Designing a nanobody against the putative transcriptional regulator Uxt

The site on this protein from fleas (Pulicidae) is a helical surface where leucines, alanines and aromatic rings lie among charged residues, mostly lysines. A binder has to cover the greasy parts without burying polar groups that have no partner.

Target sequence: MASETKEKVAACEIYINDVLRESLKAIEECLMKVNQEITEYIELKHSLEHIQNEPNGPFKSQMDIGCGFHIQTKVEDVSKVLINIGLDIYLEFTIPEALKFLDNRIKKLTEHTTKLRDKSAKTKAHIKLLLVYIGQMEKF

Starting nanobody: QVQLVESGGGLVQAGGSLRLSCAASGSTSGIIAMGWYRQAPGKQRELVAAIWSDGWTYYADSVKGRFTLSRDNAKNTVYLQMNSLKPEDTAVYYCNVFLSNDYWGQGTQVTVSS

Predicted starting complex, target first:
């Protein structure tokens, strides 16, 4: 009877520490990385929105210079952006294409964080359930 | 696989009562524990009440004396009777069944207005 109770407590403690807490640590590490990526994409999106809406940007400066046959190339170069789409692969976008890509990417990453937060909440709840039962079995 | 169906949530005024139910169906042999959790927006999910296969029942301190958990083994159903409800009880309430894996319902909203 007491030996059986001790075996149950030990099994619960091993499962909590070796499985559930390790899973929680992995989920939290993944959340940190994904949240950082979201922050970077939001900052890039805001920067591109300012470029798109700035009347005095490089396009205007190049048109003011106005006499050179090389100005067209520089204006188009400024109107495009390279974005790391993963695995250090960069794609070139126009600013409207980049904004559309960033909106979709932020949406997908945000959905991923929602699933990870739900998994984290369930893991914490599972730990609490087992800790409550251990406390009852060890009551003084 | 186990499916869980929660029901009984809704809008109620402070001091009122609600009864939540959770029916488990599918491969339900070997259930270790059944119970209820709740989660308010921006808060951690909280264990409210649970009943274990040996009959032991747990209640969170915040609900002791107001909430009663009961079980109908013939229907694999647990009920949470919630009396003297407070605005602080406002949350999504989740049913949970623990076997070898965790099974969760989709949640039922309880809103207590002042």
């Amino acid at each position: 009877m007491a030996s059986e109770t001790k075996e149950k407590v030990a099994a619960c403690e091993i499962y909590i520490n070796d499985v559930l807490r390790e899973s929680l640590k992995a989920i939290e590490e993944c959340l940190m990385k994904v949240n950082q990526e979201i922050t970077e994409y939001i900052e890039l999106k805001h920067s591109l929105e300012h470029i798109q809406n700035e009347p005095n940007g490089p396009f205007k400066s190049q048109m003011d210079i106005g006499c050179g046959f090389h100005i067209q190339t520089k204006v188009e170069d400024v109107s495009k952006v390279l974005i790391n789409i993963g695995l250090d692969i960069y794609l070139e976008f126009t600013i409207p294409e980049a904004l559309k890509f960033l909106d979709n990417r932020i949406k997908k990453l945000t959905e991923h964080t929602t699933k990870l937060r739900d998994k984290s909440a369930k893991t914490k709840a599972h730990i609490k359930l087992l800790l409550v039962y251990i406390g009852q079995m060890e009551k003084f | 696989q186990v499916q869980l169906v929660e029901s009984g949530g809704g809008l109620v005024q402070a001091g009122g009562s609600l009864r939540l139910s959770c029916a488990a169906s599918g491969s339900t042999s070997g259930i270790i524990a059944m119970g209820w959790y709740r989660q308010a927006p921006g808060k951690q999910r909280e264990l409210v009440a649970a009943i274990w296969s040996d009959g032991w029942t747990y209640y969170a301190d915040s609900v002791k004396g107001r909430f009663t958990l009961s079980r109908d083994n013939a229907k694999n159903t647990v009920y949470l009777q919630m009396n003297s409800l407070k605005p602080e009880d406002t949350a999504v309430y989740y049913c949970n069944v623990f076997l070898s894996n965790d099974y969760w319902g989709q949640g039922t909203q309880v809103t207590v207005s002042s």

All structures and verdicts here are computed, and no experiment supports them. Numbering runs sequentially along each chain, not by an antibody scheme. Each round makes changes to the nanobody's parent sequence, meaning the best design so far.

Round 1. Phenylalanine 98 goes to leucine and aspartate 102 to glycine, both in CDR3 and both resting against the target's His126. The pair is expected to hurt, and the parent sequence stays. The model finds no dependable placement, so neither change can be blamed alone.

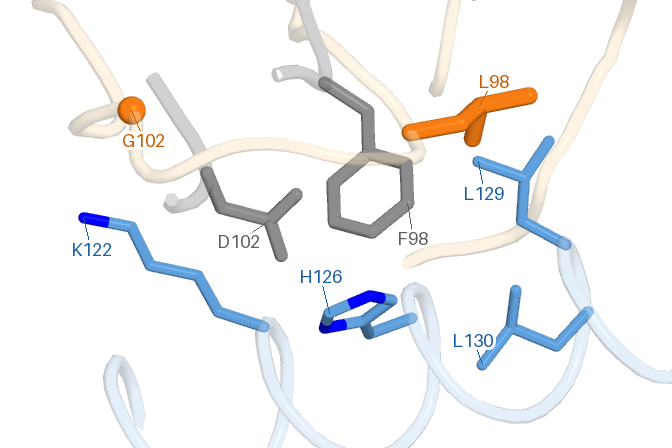
Phenylalanine 98 to leucine and aspartate 102 to glycine, overlaid on the parent pose near His126, with old side chains gray, new ones orange and target residues blue. In every panel, a dashed line is a polar contact in that particular model; the text counts only contacts that most of the models share.

Round 2. Tryptophan 52 goes to valine, tryptophan 56 to threonine and phenylalanine 98 to serine. The two CDR2 tryptophans together cover the target's Leu129, Val132, Tyr133 and Gln136, while Phe98 meets His126. This variant comes out behind in the prediction. Its position is uncertain, plausibly because losing three rings removes much nonpolar surface.

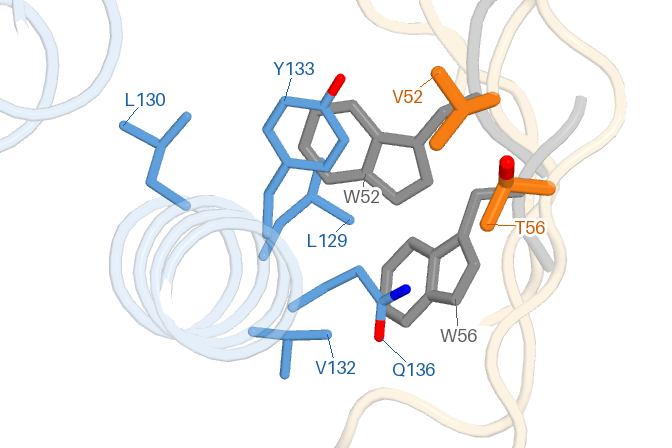
Tryptophan 52 to valine and tryptophan 56 to threonine, overlaid near target Leu129, Val132 and Tyr133.

Round 3. In CDR3, asparagine 96, which grazes the target's Leu129, goes to leucine, and leucine 99, without a steady contact, goes to proline. The design is more likely to bind, by the model, and becomes the parent sequence. The nanobody shifts: Leu96 lies against target Ala125 and His126, Pro99 brushes Tyr15, and the backbone of Val97 hydrogen-bonds to His126. Leucine may suit this nonpolar spot better than an amide, and proline may stiffen the loop.

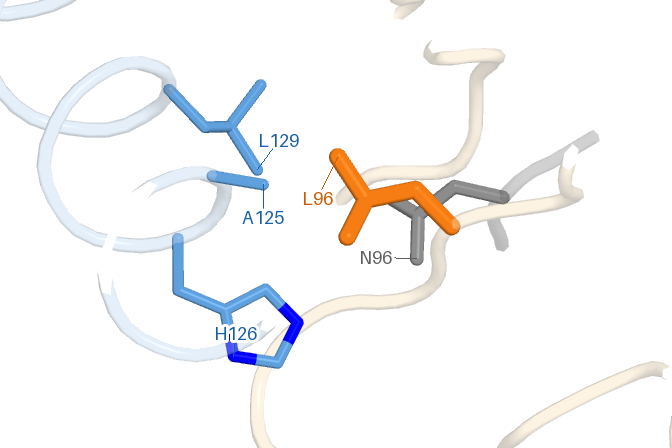
Asparagine 96 to leucine beside target Ala125, His126 and Leu129.

Round 4. Phenylalanine 98, now against the target's Tyr15, Leu129 and Leu130, goes to leucine. Serine 100 goes to threonine and asparagine 101 to valine; they skim His126 and Lys122 respectively. The set is expected to hurt badly and is dropped. No reliable pose emerges, though adjacent beta-branched residues might strain the loop.

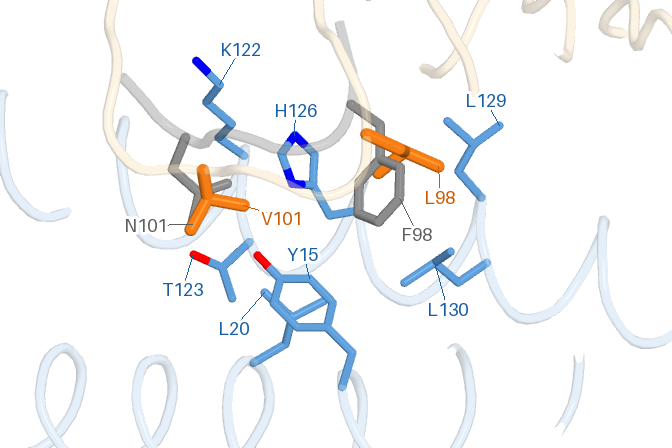
Phenylalanine 98 to leucine and asparagine 101 to valine near target Tyr15, Lys122 and His126.

Round 5. Tryptophan 52 goes to valine and phenylalanine 98 to leucine. Both rings touch the target's Leu129 and Leu130, with Trp52 also reaching Tyr133 and Phe98 reaching Tyr15. The prediction puts the variant behind. Val52 keeps only Tyr133, and Leu98 meets His126 and Leu130. The binder's Ala50 picks up Leu129, but the smaller side chains probably cover the patch less fully.

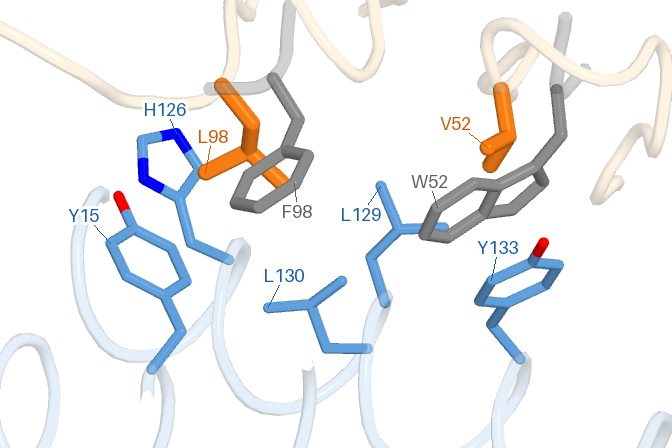
Tryptophan 52 to valine and phenylalanine 98 to leucine among target Tyr15, Leu129, Leu130 and Tyr133.

Round 6. Tryptophan 56, lying over target Val132, Tyr133 and Gln136, goes to aspartate, and asparagine 101, just touching Lys122, goes to glutamine. Binding is much less likely, by the model, which cannot settle on a placement. A small charged group is presumably a poor cover for valine and tyrosine.

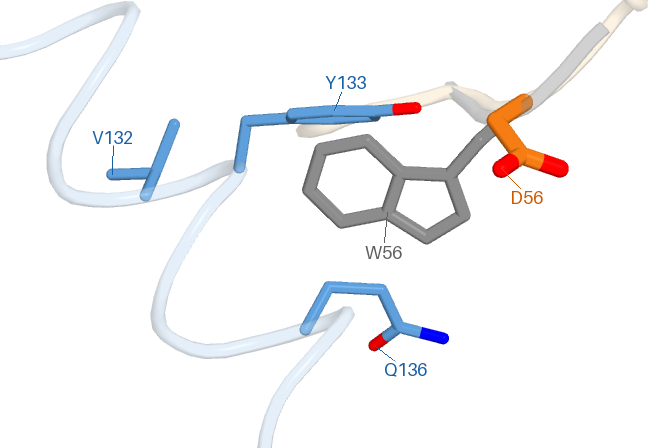
Tryptophan 56 to aspartate, overlaid near target Val132, Tyr133 and Gln136.

Round 7. Alanine 50, a CDR2 residue at the edge of target Leu129, goes to leucine, as does tryptophan 52, which spans Leu129, Leu130 and Tyr133. The result falls far behind in the prediction, with no trustworthy pose. Crowding at 50 or loss of the ring at 52 could be responsible.

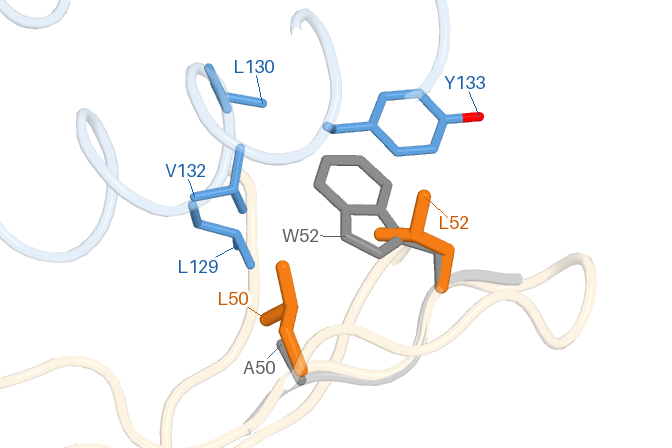
Alanine 50 to leucine and tryptophan 52 to leucine, overlaid near target Leu129, Leu130 and Tyr133.

Round 8. Tyrosine 58, in CDR2 against target Val132, goes to arginine, and phenylalanine 98, against Tyr15, Leu129 and Leu130, goes to leucine. These changes are expected to hurt greatly. The binding geometry is unresolved; extra positive charge may be unwelcome near so many lysines.

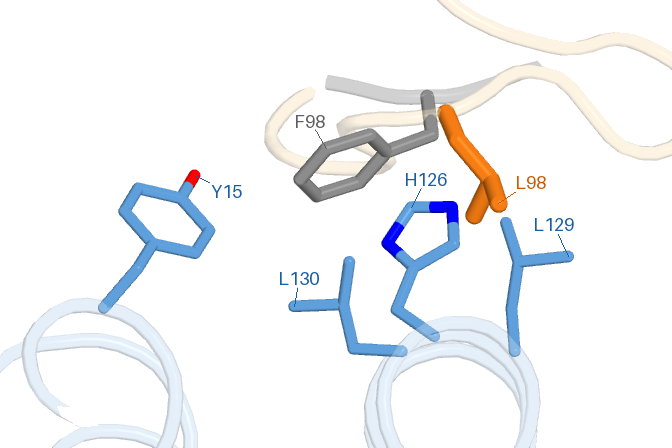
Phenylalanine 98 to leucine, overlaid near target Tyr15, His126, Leu129 and Leu130.

Round 9. Tyrosine 58, on target Val132, goes to phenylalanine, and leucine 96, on Ala125 and His126, goes to valine. The model makes this design far less likely to bind. It offers no firm pose to explain why losing a hydroxyl and a carbon costs so much.

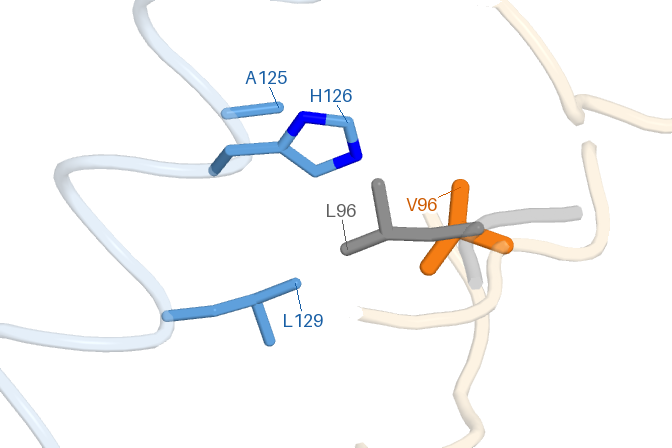
Leucine 96 to valine beside target Ala125, His126 and Leu129.

Round 10. Valine 97, whose backbone bonds to target His126, goes to methionine, and phenylalanine 98, against Tyr15, Leu129 and Leu130, goes to histidine. The pair comes out far ahead in the prediction and is carried forward. Met97 only grazes His126, while His98 sits against Tyr15, His126 and Leu130 and hydrogen-bonds to His126. A ring that also offers a polar partner probably suits this spot, although the change is not tested alone.

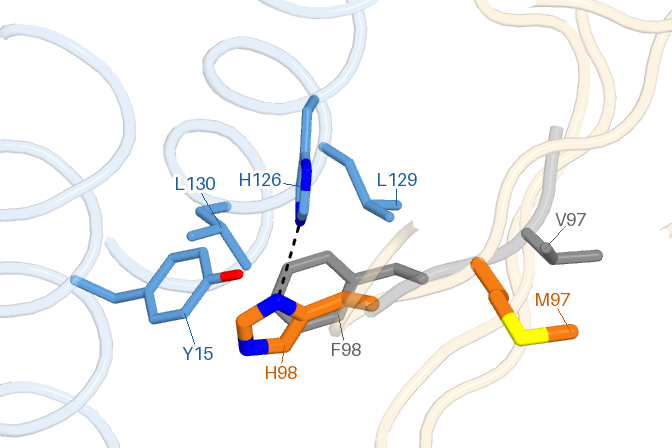
Valine 97 to methionine and phenylalanine 98 to histidine near target Tyr15, His126 and Leu130.

Round 11. Methionine 97, lightly touching target His126, goes to phenylalanine, and asparagine 101, whose backbone now bonds to Lys122, goes to serine. A large predicted setback leaves the parent sequence in place. Both contacts persist, but the binder's Arg45 loses its salt bridge to Asp118, and Trp52 trades Leu130 for Val132. The damage may therefore be indirect.

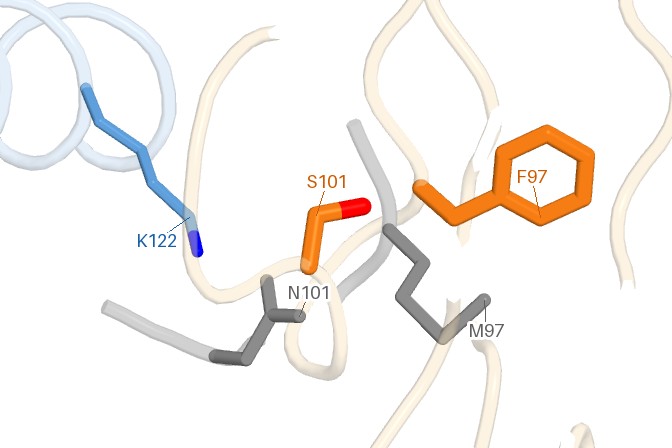
Methionine 97 to phenylalanine and asparagine 101 to serine, with target Lys122.

Round 12. Histidine 98, engaged with target Tyr15, His126 and Leu130, goes to tryptophan, and proline 99, now seated on Tyr15, goes to arginine. The variant is much less likely to bind, by the model, and has no credible placement. The larger ring may not fit, or the loop may miss its proline.

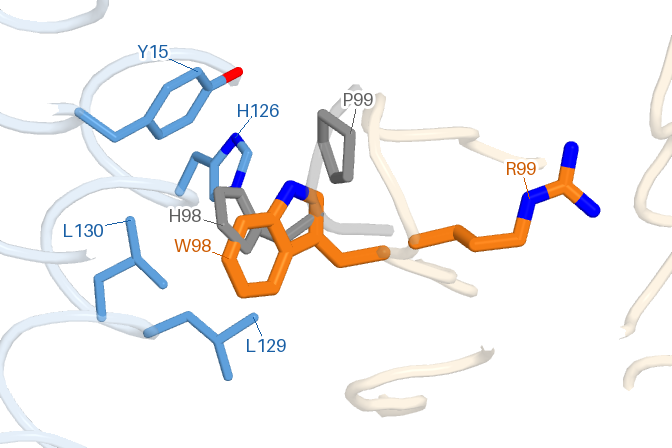
Histidine 98 to tryptophan and proline 99 to arginine near target Tyr15, His126 and Leu130.

Round 13. Tryptophan 52, touching target Cys12, Leu129, Leu130 and Tyr133, goes to phenylalanine. Tyrosine 103 of CDR3, which lies along Lys115 and Lys119 and bonds to Lys122 through its backbone, goes to serine. Together they are expected to hurt. Phe52 keeps only Leu129 and Tyr133, Ser103 makes no lasting contact, and the Arg45 salt bridge goes. A new backbone bond from Ser100 to target His126 apparently cannot compensate.

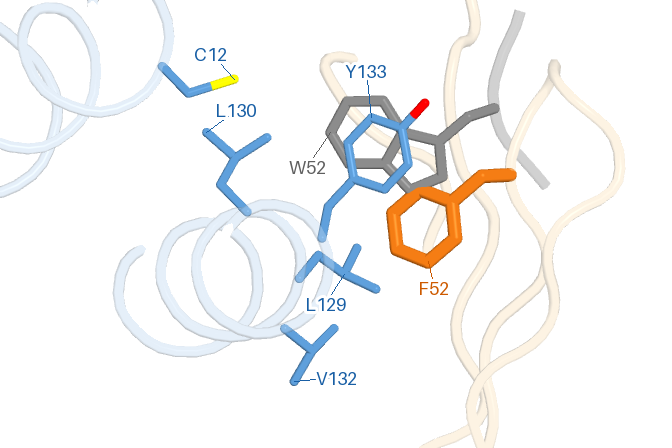
Tryptophan 52 to phenylalanine among target Cys12, Leu129, Leu130 and Tyr133.

Round 14. Tyrosine 58, on target Val132, goes to valine, and tyrosine 103, by Lys115, Lys119 and Lys122, goes to asparagine. The prediction leaves this design far behind. Neither replacement holds a contact, and the nanobody shifts, losing its links from Arg45 to Asp118 and Trp52 to Leu130, plus the hydrogen bond from Asp54 to Tyr133. The tyrosines may help set its orientation.

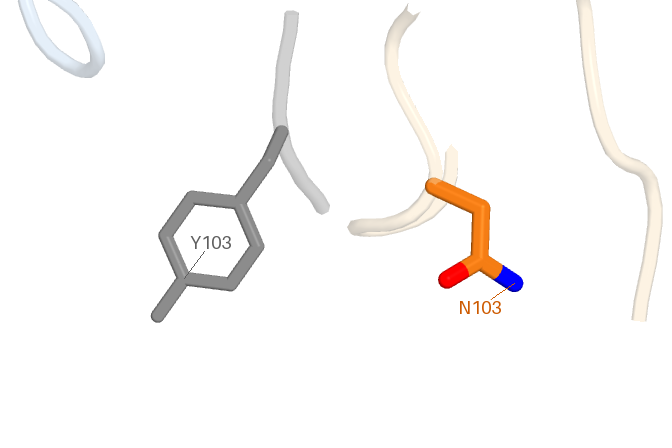
Tyrosine 103 to asparagine, with the parent overlaid on the new pose and no target residue near enough to draw.

Round 15. Alanine 50 goes to glycine, methionine 97 to valine and tyrosine 103 to histidine. The first two skim target Leu129 and His126 respectively, and the tyrosine meets Lys115, Lys119 and Lys122. The trio is expected to help and becomes the parent sequence. Gly50 and Val97 keep those light touches, while His103 merely brushes Lys122. These contacts do not explain the gain.

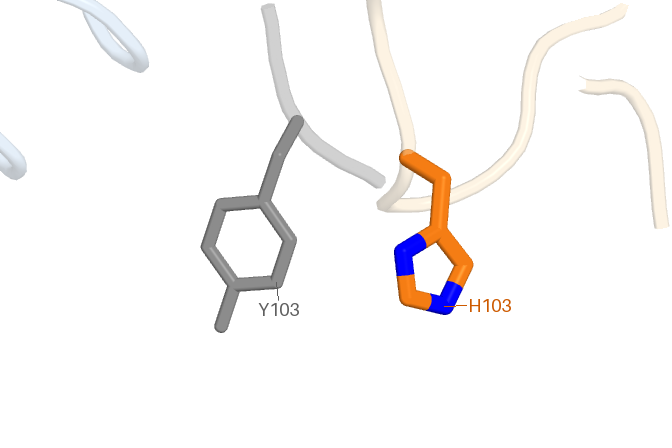
Tyrosine 103 to histidine, with the parent overlaid on the new pose and no target residue near enough to draw.

Round 16. Valine 97, grazing target His126, goes to alanine, and aspartate 102, now without a steady partner, goes to tyrosine. By the model, binding becomes far less likely. Ala97 still grazes His126 and the Tyr102 backbone bonds to Lys122, but the pose moves. The binder's Tyr37, Arg45 and Leu96 lose Lys122, Ala121 and Leu129 respectively, which probably outweighs the new bond.

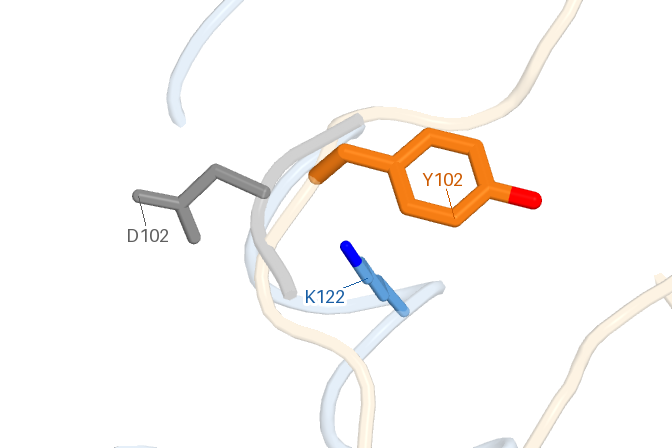
Aspartate 102 to tyrosine near target Lys122, with the parent overlaid on the new pose.

Round 17. Tyrosine 58, on target Val132, goes to proline, and leucine 96, nestled among Lys122, Ala125, His126 and Leu129, goes to tyrosine. The variant comes out far behind in the prediction. The nanobody docks differently, with Tyr96 on target Leu87 and Pro58 just reaching Ile85. Tyrosine may be too bulky for the original seat, and proline may distort its strand.

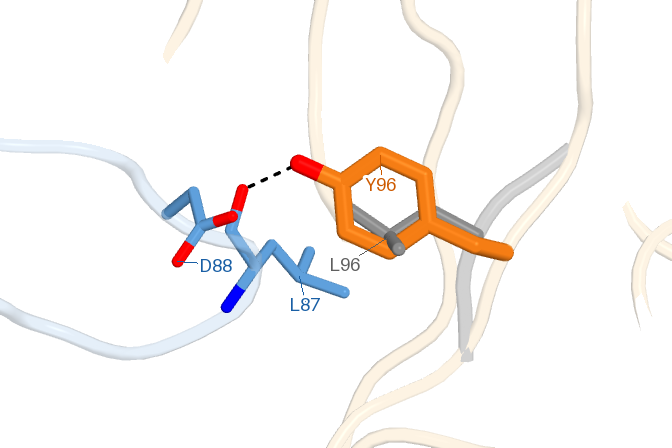
Leucine 96 to tyrosine near target Leu87 and Asp88, with the parent overlaid on the new pose.

The best design is that of round 15, far ahead of the start in the prediction and with a confidently modelled interface. It differs from the start by Gly50, Leu96, His98, Pro99 and His103.

Final nanobody: QVQLVESGGGLVQAGGSLRLSCAASGSTSGIIAMGWYRQAPGKQRELVAGIWSDGWTYYADSVKGRFTLSRDNAKNTVYLQMNSLKPEDTAVYYCLVHPSNDHWGQGTQVTVSS

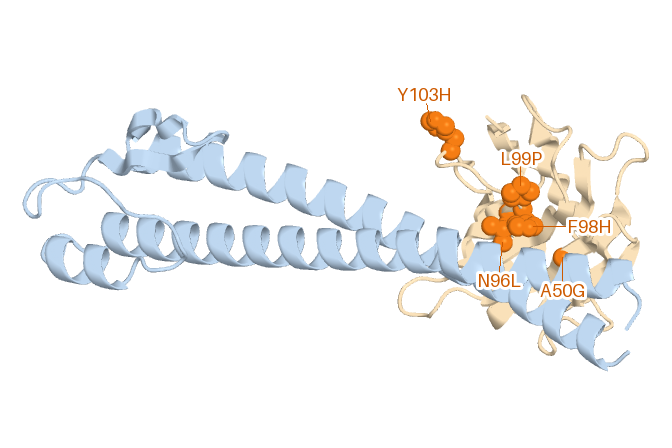
The final complex, with the target pale blue, the nanobody pale orange and side chains that differ from the start as orange spheres.

The predictions favor broad aromatic cover over the target's Leu129, Leu130, Val132 and Tyr133, supplied by binder Trp52, Trp56 and Tyr58, with Asp54 hydrogen-bonding to Tyr133. In CDR3 they favor a medium aliphatic residue, Leu96, over target Ala125 and His126, a polar ring, His98, bonding to His126, and Pro99 against Tyr15. Backbone bonds from binder Ser100 and Asn101 hold target Tyr15 and Lys122, while framework Tyr37, Arg45, Leu47 and Trp104 line the helix from Lys119 to Leu129.

The model disfavors variants that shrink or charge the CDR2 aromatics, resize Leu96, or add bulk at binder positions 50 and 98. Every round combines changes, so these preferences for individual positions remain inferences.